Biochemist: The target is molybdenum cofactor guanylyltransferase from Pannonibacter: MIIGFIIAGGAGSRMKIGHKPSIPLTELPLISHVAARLQKQVETVIIINNDPGYLPETLKLPVARDFQPGRGGPLIGIITAMLYARENHPECNHLVSIPCDGPFFPETLVERLTAASAPGTPVIAVSDGRRHPLFACWPVSLLPRLQDWVAAGNARVGQFLSECGAAEVDFPLDGDGTDPFFNINTPEDLAEAQRILAARKGAGLRYT

The starting antibody Fv, numbered sequentially along each chain, is: VH: QITLKESGPTLVKPTQTLTLTCTVSGFSLSSYNFHWIRQPPGKALEWLGVIESKGLEVYNAAFMSRLTITKDNSKNQVVLTMNNMDPVDTATYYCARTKKKKKYFDYWGQGTLVTVSS VL: DIQMTQSPSSLSASVGDRVTITCKASQDIKNKLAWYQQKPGKAPKLLIYDASSRFTGVPDRFSGSGYGTDFTFTISSLQPEDIATYFCQQALVIAVTFGQGTKLEIK

Modelled complex:
Amino acid sequence: MIIGFIIAGGAGSRMKIGHKPSIPLTELPLISHVAARLQKQVETVIIINNDPGYLPETLKLPVARDFQPGRGGPLIGIITAMLYARENHPECNHLVSIPCDGPFFPETLVERLTAASAPGTPVIAVSDGRRHPLFACWPVSLLPRLQDWVAAGNARVGQFLSECGAAEVDFPLDGDGTDPFFNINTPEDLAEAQRILAARKGAGLRYT
Amino acid sequence: QITLKESGPTLVKPTQTLTLTCTVSGFSLSSYNFHWIRQPPGKALEWLGVIESKGLEVYNAAFMSRLTITKDNSKNQVVLTMNNMDPVDTATYYCARTKKKKKYFDYWGQGTLVTVSS
Amino acid sequence: DIQMTQSPSSLSASVGDRVTITCKASQDIKNKLAWYQQKPGKAPKLLIYDASSRFTGVPDRFSGSGYGTDFTFTISSLQPEDIATYFCQQALVIAVTFGQGTKLEIK
């Protein structure tokens, strides 16, 4: 069993035009796009969110608060997802993380990351020579090690992944030249994402 | 004997905040997960969220913006807070428990009807 | 979400009758299905978990079966105290969902 989780919210999620998960990418919020795309690849999706920010009512998914609200950072969200899996899905050995700001991730993401997984070894996505550590497959067995890492005062996901000897899976750019791990961090990024979607709607029915 | 009992107001005006308390006895609060579930008149039961034995909170996304579940182990209490009440939120509200790793409810409170009207 | 559809919505039967209620899930939930009895003005009471396991203290006239998407709840010999509404519930994911219920009446 594979659980997908979306890292949403946090102090840096606010943009000039509203809360990042709730900003309209189309007529639908950004988080709705990411959730729908992940739901096609996994049996269940959970949202990790410690920001009281707005989530759409149509998003009928469970939302877990970070187990230590106020600490922030993606490591707390990953620990929260692992605690959720151990408490609620003991048959789950691996989790797949997605940040809420990356709506174009490959339809093959979960398949390829899990195919490269091994016991105790996380797997991260790579494209165009860049690592994307928040698009990753995490063995639940890493929970004690990750808890110790954070308790020792470390906060960097990339450093933890290096310590674990994380495997890398390379993904090609999409057919239109788009990096599938394109992130929306600014109003300019949002405009670019909307332009990409408009061009794809005019060119065909599917993305990669 | 295992008991769960909901208490709080039965009438709330639109826009007000609802606070319901579930008082438990006959077992350790730290060994179970506690859920809030509501039943609108004549409709199906609706899961609102859970506070787990180790403090993890999981909510129905439709309600998370208005909803907080907390617990106080020393008082054997689980508390639901729901902001900005609307007449569509009129329902019987239940607290219920699950064992760790289980998602069926072995014990329920008697429920409390909350009416939201001006 | 995982939608749960019960059939029938209401049912009349005589004492001693065999009663059958069905529940369909919108996706595979394996054996993760529970059945509840709810009398008017009362909380639901757990009867069956994991599709076929009776909860402690539940009479053996209550049984359940099924796997995947199709589930059946049976009362082998209806008793007067069995007047209630009966609900199914998927227990696969934490965001549990319930059937709309079947009202059972005695003729």
């Amino acid at each position: 069993m594979i659980i997908g989780f979306i890292i949403a919210g946090g102090a840096g999620s606010r943009m000039k035009i509203g809360h990042k998960p709730s900003i309209p990418l189309t007529e639908l919020p950004l988080i709705s796009h990411v959730a729908a795309r992940l739901q096609k690849q996994v049996e269940t999706v959970i949202i990790i969110n410690n920001d009281p920010g707005y989530l759409p009512e149509t998003l009928k998914l469970p939302v877990a608060r970070d187990f230590q609200p106020g600490r922030g950072g993606p490591l707390i969200g990953i620990i929260t997802a692992m605690l959720y899996a151990r408490e609620n899905h003991p048959e789950c050995n691996h989790l797949v993380s997605i940040p809420c700001d990356g709506p174009f991730f490959p339809e093959t993401l979960v398949e390829r990351l899990t195919a490269a997984s091994a016991p105790g070894t996380p797997v991260i996505a790579v494209s165009d020579g860049r690592r994307h550590p928040l698009f990753a497959c995490w063995p639940v067995s890493l929970l004690p090690r990750l808890q110790d890492w954070v308790a020792a005062g470390n906060a960097r996901v990339g450093q933890f992944l290096s310590e674990c000897g994380a495997a890398e899976v390379d993904f090609p750019l999409d057919g239109d030249g788009t990096d599938p791990f394109f992130n929306i961090n600014t109003p300019e990024d949002l405009a670019e994402a909307q332009r990409i979607l408009a061009a794809r709607k005019g060119a065909g029915l599917r993305y990669t | 004997q295992i008991t769960l009992k909901e208490s709080g107001p039965t009438l709330v005006k639109p826009t007000q905040t609802l606070t319901l308390t579930c008082t438990v006895s006959g077992f350790s609060l730290s060994s179970y997960n506690f859920h809030w579930i509501r039943q609108p008149p004549g409709k199906a039961l609706e899961w609102l969220g859970v506070i787990e034995s180790k403090g993890l909170e999981v909510y129905n996304a439709a309600f998370m913006s208005r909803l907080t579940i907390t617990k106080d182990n020393s008082k054997n209490q689980v508390v639901l807070t729901m902001n900005n009440m609307d007449p569509v939120d009129t329902a019987t509200y239940y607290c219920a428990r699950t064992k760790k790793k289980k998602k069926y409810f072995d014990y329920w409170g008697q429920g409390t009807l909350v009416t939201v009207s001006s | 979400d995982i939608q749960m559809t019960q059939s029938p919505s209401s049912l009349s039967a005589s004492v001693g009758d065999r009663v059958t209620i069905t529940c369909k899930a919108s996706q595979d939930i394996k054996n993760k299905l529970a059945w509840y009895q709810q009398k008017p003005g009362k909380a639901p009471k757990l009867l069956i978990y994991d599709a076929s396991s009776r909860f402690t203290g539940v009479p053996d006239r209550f049984s359940g079966s099924g796997y995947g998407t199709d589930f059946t709840f049976t009362i082998s010999s209806l008793q007067p105290e069995d007047i209630a509404t009966y609900f199914c519930q998927q227990a696969l994911v934490i965001a549990v969902t319930f059937g709309q219920g079947t009202k059972l009446e005695i003729k």

All structures and binding outcomes here are computed predictions, not laboratory measurements.

The first trial is heavy-chain K101G, in CDR-H3. The lysine rests against target Pro90 and shares a backbone hydrogen bond with target Glu87. Would the variant bind more weakly than the starting design, or more strongly?

Structural biologist: Far more strongly, the prediction says, so it becomes the template for further mutations. Glycine gives up Pro90 but keeps the backbone bond, and heavy-chain Glu52 no longer sits close to the like charge of target Glu87. A more flexible loop may ease that repulsion.

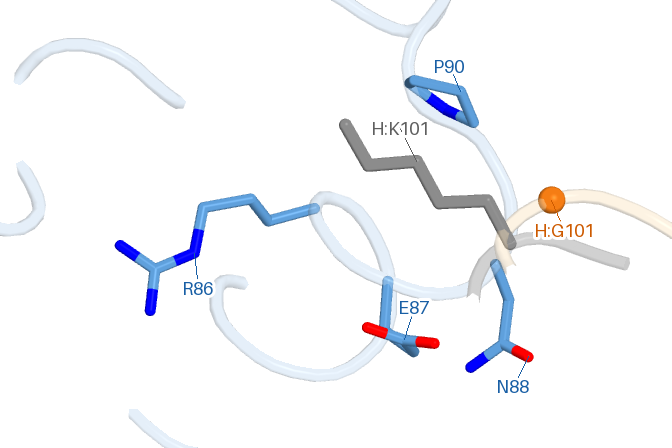
Heavy-chain K101G, old side chain in gray and new residue in orange, with target Arg86, Glu87, Asn88 and Pro90 in blue. Here and below, any dashes link polar atoms that lie close in one sampled model; the description keeps to bonds found in a majority of the models.

Biochemist: Heavy-chain Glu52, in CDR-H2, touches Glu87 and hydrogen-bonds to Asn88 on a target helix. With E52S, is binding tightened or loosened?

Structural biologist: Greatly loosened, by the look of the prediction. No reliable pose emerges, so there are no new contacts to interpret, though serine may be too short to reach Asn88.

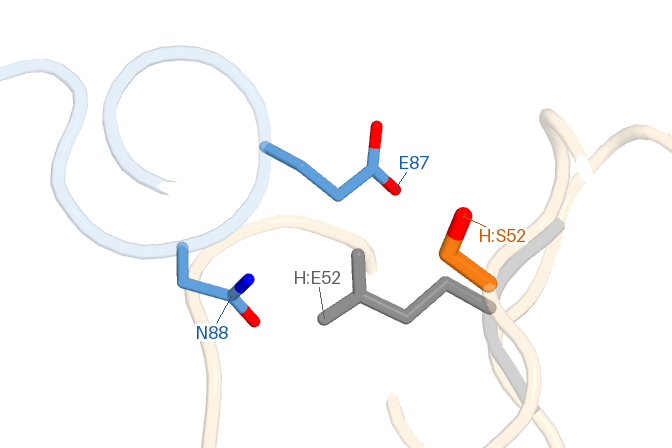
Heavy-chain E52S with target Glu87 and Asn88.

Biochemist: Heavy-chain Leu56, also in CDR-H2, lies against Tyr84 of that target helix. What is the expected affinity change for L56Q?

Structural biologist: A predicted decrease. Glutamine still touches Tyr84 and adds hydrogen bonds to the target backbone at Thr80 and Tyr84. Those bonds probably fail to repay the cost of stripping water from an amide, whereas nonpolar leucine suits the aromatic ring.

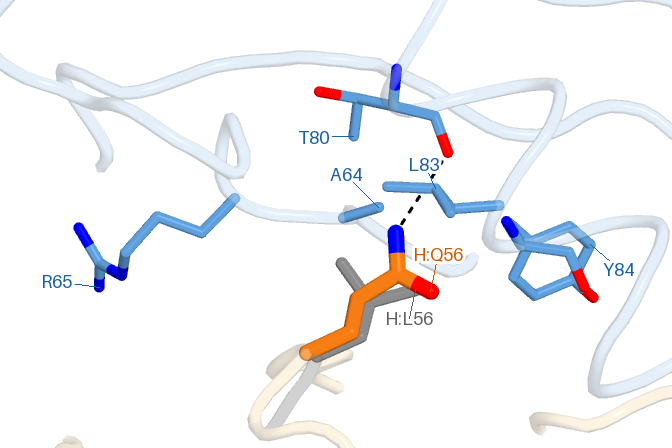
Heavy-chain L56Q with target Thr80, Leu83 and Tyr84.

Biochemist: Heavy-chain Gly101 meets target Glu87 backbone to backbone. I'm curious whether G101R leaves the target bound more firmly than the template does.

Structural biologist: No, far less firmly, as modelled. Arginine touches target Pro90 but loses the backbone bond. Heavy-chain Glu52 again approaches the charge of Glu87, and heavy-chain Met64 leaves target Arg65. Both long, positive residues trail glycine here, suggesting that loop shape matters more than reaching Pro90.

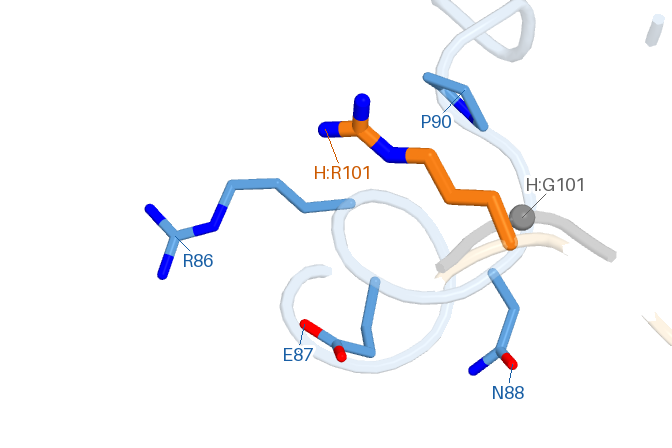
Heavy-chain G101R with target Glu87, Asn88 and Pro90.

Biochemist: Heavy-chain E52D shortens the acid that contacts target Glu87 and Asn88. Would this variant bind more weakly than the template, or more strongly?

Structural biologist: More weakly, according to the prediction. Aspartate loses the Asn88 hydrogen bond and brings its charge close to Glu87. Heavy-chain Ser53 gains a bond to Glu87, while heavy-chain Met64 loses target Arg65. Glutamate's extra length seems to let it reach Asn88 with less repulsion.

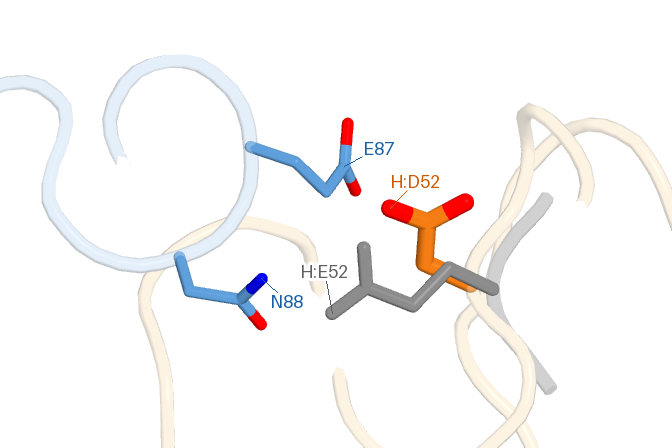
Heavy-chain E52D with target Glu87 and Asn88.

Biochemist: Next door, heavy-chain Ser53 only grazes target Glu87. Does S53T tighten or loosen binding?

Structural biologist: Seemingly neither, as computed, so the template keeps serine. Threonine hydrogen-bonds to Glu87, but that may merely replace a bond to water.

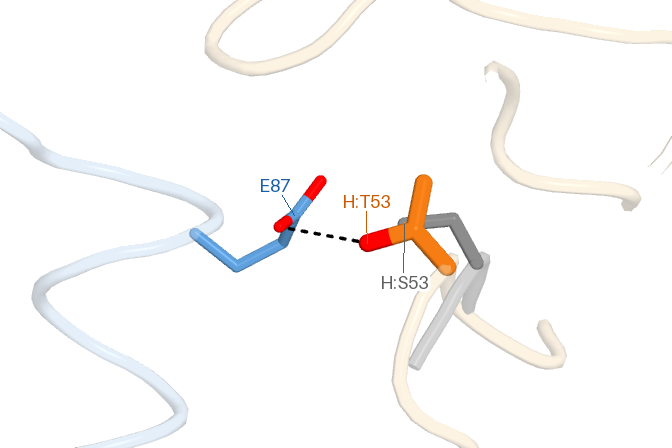
Heavy-chain S53T with target Glu87.

Biochemist: Heavy-chain Glu57, in CDR-H2, holds target loop residue Arg65 through a backbone hydrogen bond and a salt bridge. What affinity change is expected for E57M?

Structural biologist: A decrease is predicted. The backbone bond survives, but neutral methionine cannot form the salt bridge, which likely accounts for the loss.

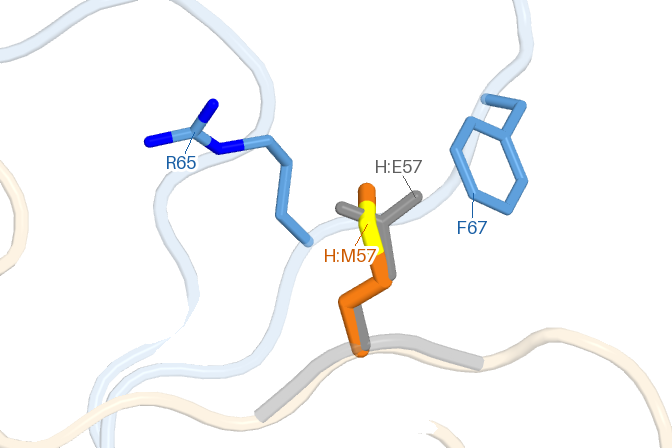
Heavy-chain E57M with target Arg65 and Phe67.

Biochemist: Heavy-chain Lys100, in CDR-H3, leans on target Glu87. I wonder whether K100V holds the target more firmly than the template does.

Structural biologist: No, much less firmly in the prediction. Valine still touches Glu87, so the contacts alone don't explain it. Removing a positive charge beside that acid is a plausible cause.

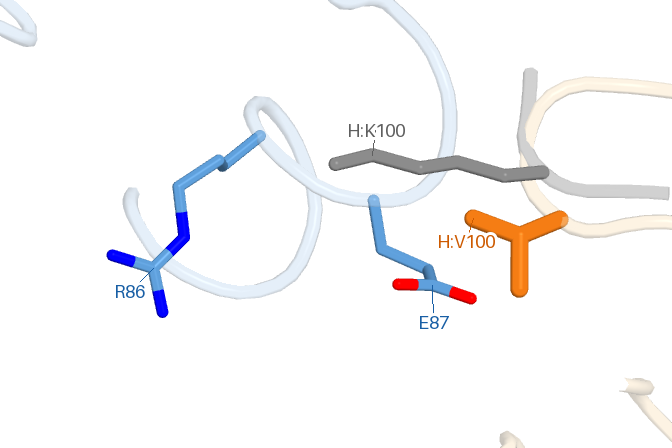
Heavy-chain K100V with target Arg86 and Glu87.

Biochemist: In the same loop, heavy-chain Lys103 hydrogen-bonds to the backbone of target Asn88. Would K103H make binding weaker or stronger?

Structural biologist: Stronger, the modelling suggests, and the mutation joins the template. Histidine both hydrogen-bonds to Asn88 and nestles against it. Its compact ring probably fits there more snugly than a mobile lysine.

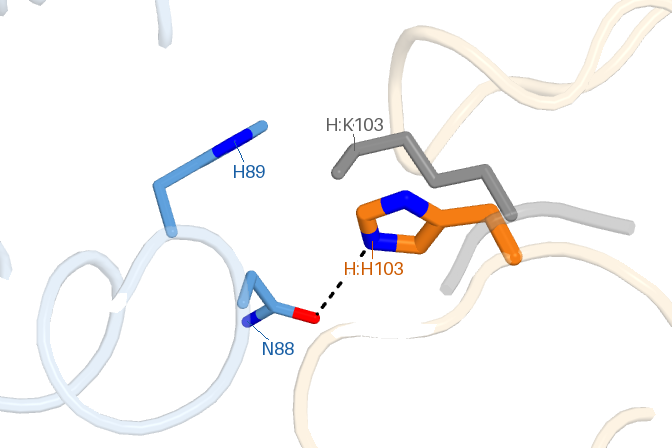
Heavy-chain K103H with target Asn88 and His89.

Biochemist: Back at heavy-chain Lys100, beside target Glu87, is binding tightened or loosened with K100R?

Structural biologist: Neither, by the look of the model, so lysine stays. Arginine keeps the Glu87 contact and adds a hydrogen bond to the backbone of target Arg86. The shared positive charge may matter more than the extra bond.

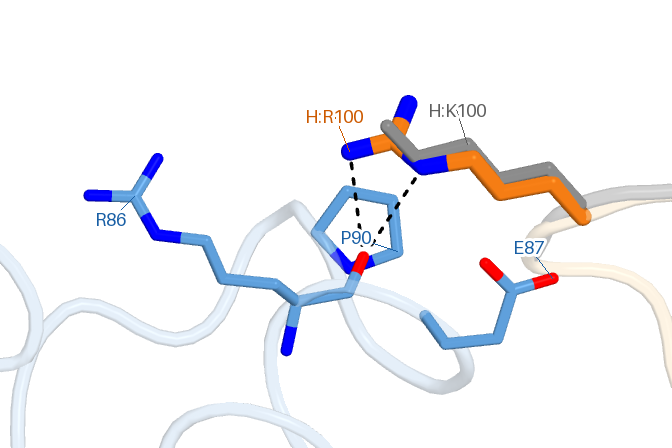
Heavy-chain K100R with target Arg86, Glu87 and Pro90.

Biochemist: Light-chain Ala95, in CDR-L3, touches Pro62 on a target strand. What is the expected affinity change for A95L?

Structural biologist: A predicted increase, and the template takes up this mutation. Leucine retains Pro62 and extends to target Lys60 and Leu61 in the adjoining loop, probably burying surface that alanine leaves uncovered.

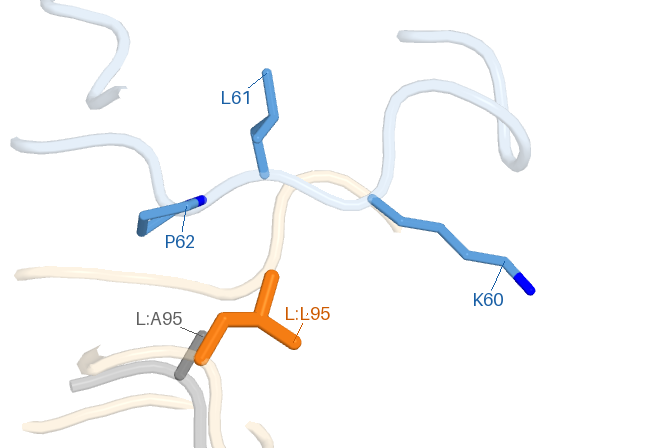
Light-chain A95L with target Lys60, Leu61 and Pro62.

Biochemist: Heavy-chain Ser53 makes only glancing contact with target Glu87. I'm curious whether S53D leaves the target more firmly bound.

Structural biologist: No, far less firmly, as predicted. The antibody adopts a different pose, in which the aspartate forms a salt bridge with target Arg130. Another acid near Glu87 may disfavor the original arrangement, and the new bridge apparently does not compensate.

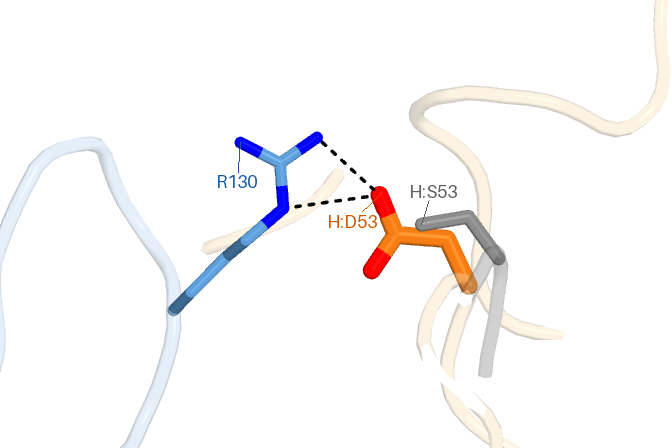
Heavy-chain S53D with target Arg130, the previous binder overlaid on the new pose.

Biochemist: Light-chain Leu95 spans target Lys60, Leu61 and Pro62. Would the L95I variant bind more weakly than the template, or more strongly?

Structural biologist: Much more weakly is the prediction. The complex cannot be placed with confidence, so contacts offer no explanation. Isoleucine branches next to the backbone and might fit poorly, but that is conjecture.

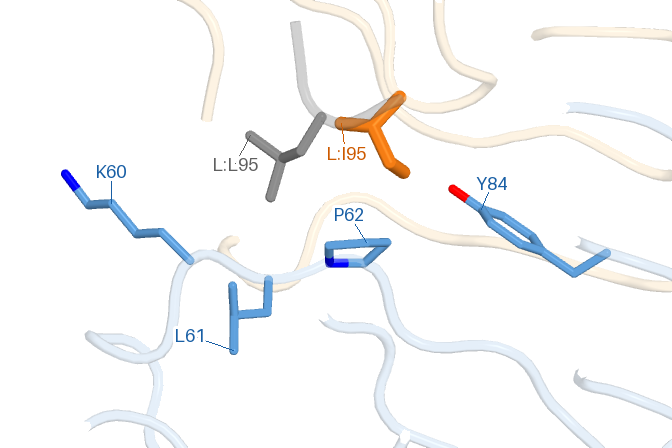
Light-chain L95I with target Lys60, Leu61, Pro62 and Tyr84.

Biochemist: Heavy-chain K100Y puts an aromatic ring where lysine meets target Glu87. Is binding tightened or loosened?

Structural biologist: Sharply loosened, in the model. Tyrosine touches target Glu87 and Pro90 and bonds to the Arg86 backbone, but heavy-chain His103 loses its hydrogen bond to target Asn88. That loss and the missing charge probably outweigh the added contacts.

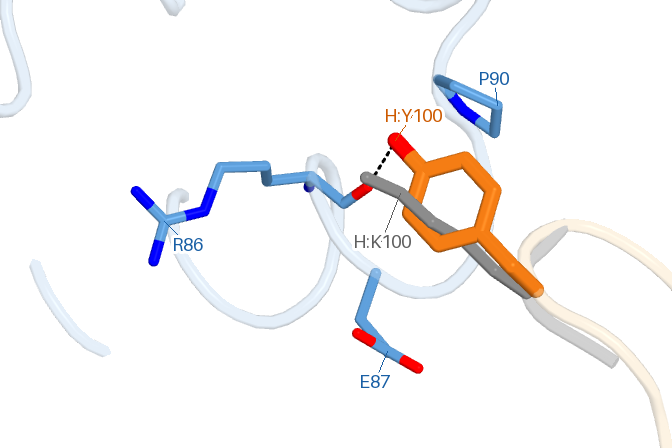
Heavy-chain K100Y with target Arg86, Glu87 and Pro90.

Biochemist: Heavy-chain K100E reverses the charge of that same lysine against target Glu87. What affinity change is expected?

Structural biologist: A large computed decrease. Glutamate still touches Glu87, setting two negative charges together. Heavy-chain Asn33 and Glu57 lose their packing against target Glu87 and Arg65, respectively, and heavy-chain His103 loses its bond to target Asn88. Repulsion seems to unsettle the wider interface.

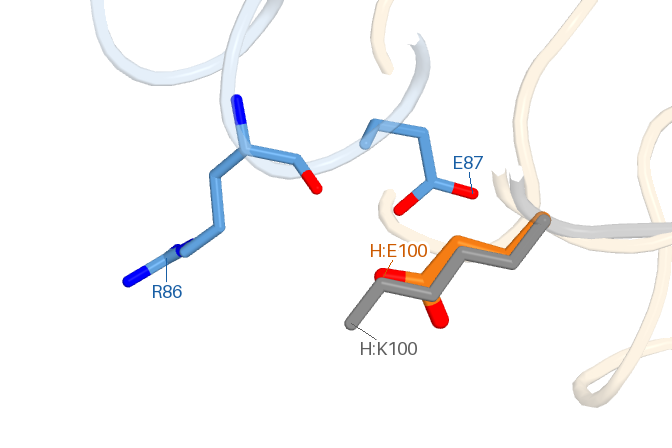
Heavy-chain K100E with target Arg86 and Glu87.

Biochemist: Light-chain L95W enlarges the residue covering target Lys60 through Pro62. I wonder whether it holds the target more firmly than the template does.

Structural biologist: No, far less firmly, going by the prediction. Tryptophan keeps those contacts and adds target Leu59, so the cause isn't evident from what it touches. Its ring may be too bulky to sit comfortably.

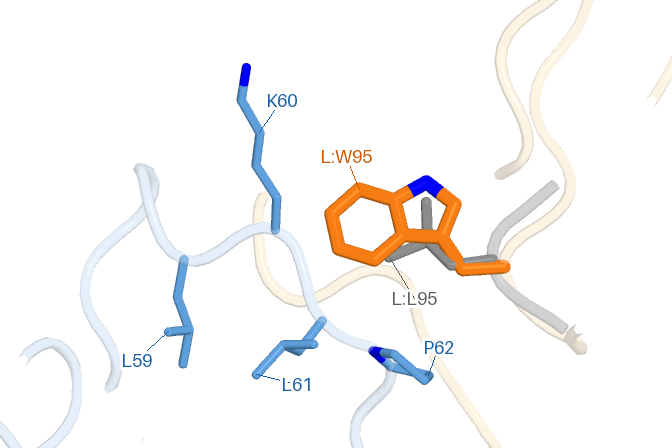
Light-chain L95W with target Leu59, Lys60, Leu61 and Pro62.

Biochemist: Heavy-chain Val58, in CDR-H2, sits between the target's strand residues Pro62 and Ala64 and its helical Tyr84. Would V58F bind more weakly or more strongly?

Structural biologist: Far more weakly, as modelled. Phenylalanine keeps Ala64 and Tyr84 but loses Pro62. Heavy-chain Leu56 picks up target Phe67 and Leu83, while target Glu87 loses heavy-chain Asn33 and comes near the charge of heavy-chain Glu52. The larger ring probably wedges the surfaces out of alignment.

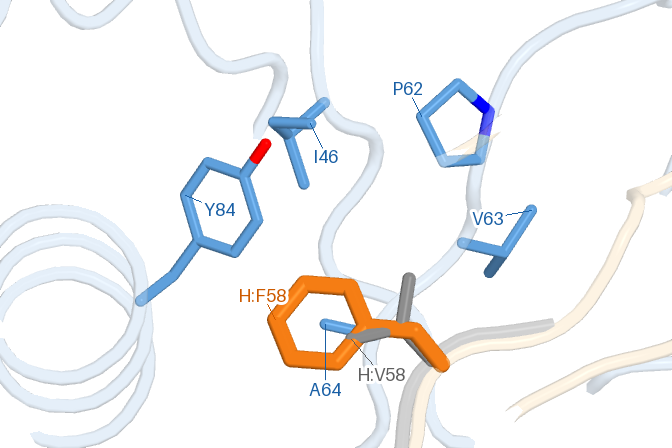
Heavy-chain V58F with target Pro62, Ala64 and Tyr84.

Biochemist: Which design ranks highest overall?

Structural biologist: The one carrying heavy-chain K101G+K103H and light-chain A95L. It is predicted to bind far better than the starting design, with a confidently modelled interface: VH: QITLKESGPTLVKPTQTLTLTCTVSGFSLSSYNFHWIRQPPGKALEWLGVIESKGLEVYNAAFMSRLTITKDNSKNQVVLTMNNMDPVDTATYYCARTKKGKHYFDYWGQGTLVTVSS VL: DIQMTQSPSSLSASVGDRVTITCKASQDIKNKLAWYQQKPGKAPKLLIYDASSRFTGVPDRFSGSGYGTDFTFTISSLQPEDIATYFCQQALVILVTFGQGTKLEIK

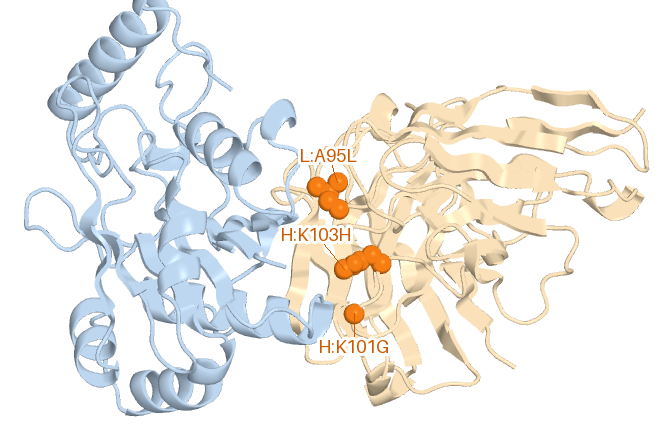
The whole final complex, target in pale blue and binder in pale orange, with side chains that differ from the start as orange spheres.

Biochemist: What does this target want from a binder?

Structural biologist: The predictions favor a grip on two neighboring patches. Along target Lys60 to Arg65, heavy-chain Glu57, Tyr59 and Ala61 make backbone hydrogen bonds, and the acid at heavy-chain 57 pairs with Arg65. Moderately sized nonpolar side chains cover target Pro62 and nearby Tyr84: heavy-chain Leu56 and Val58, and light-chain Ile94 and Leu95.

Around target Glu87 and Asn88, they favor a heavy chain with glutamate at 52, a positive residue at 100, glycine at 101 and histidine at 103, plus serine or threonine at 53.

They disfavor acids at heavy-chain 53 or 100, neutral replacements at 57 or 100, shorter residues at 52, glutamine at 56 and long, positive residues at 101. Aromatic bulk at heavy-chain 58 or light-chain 95 also fares poorly, as does isoleucine at the latter. Suitable size, shape and charge appear to do more for predicted affinity than extra contacts.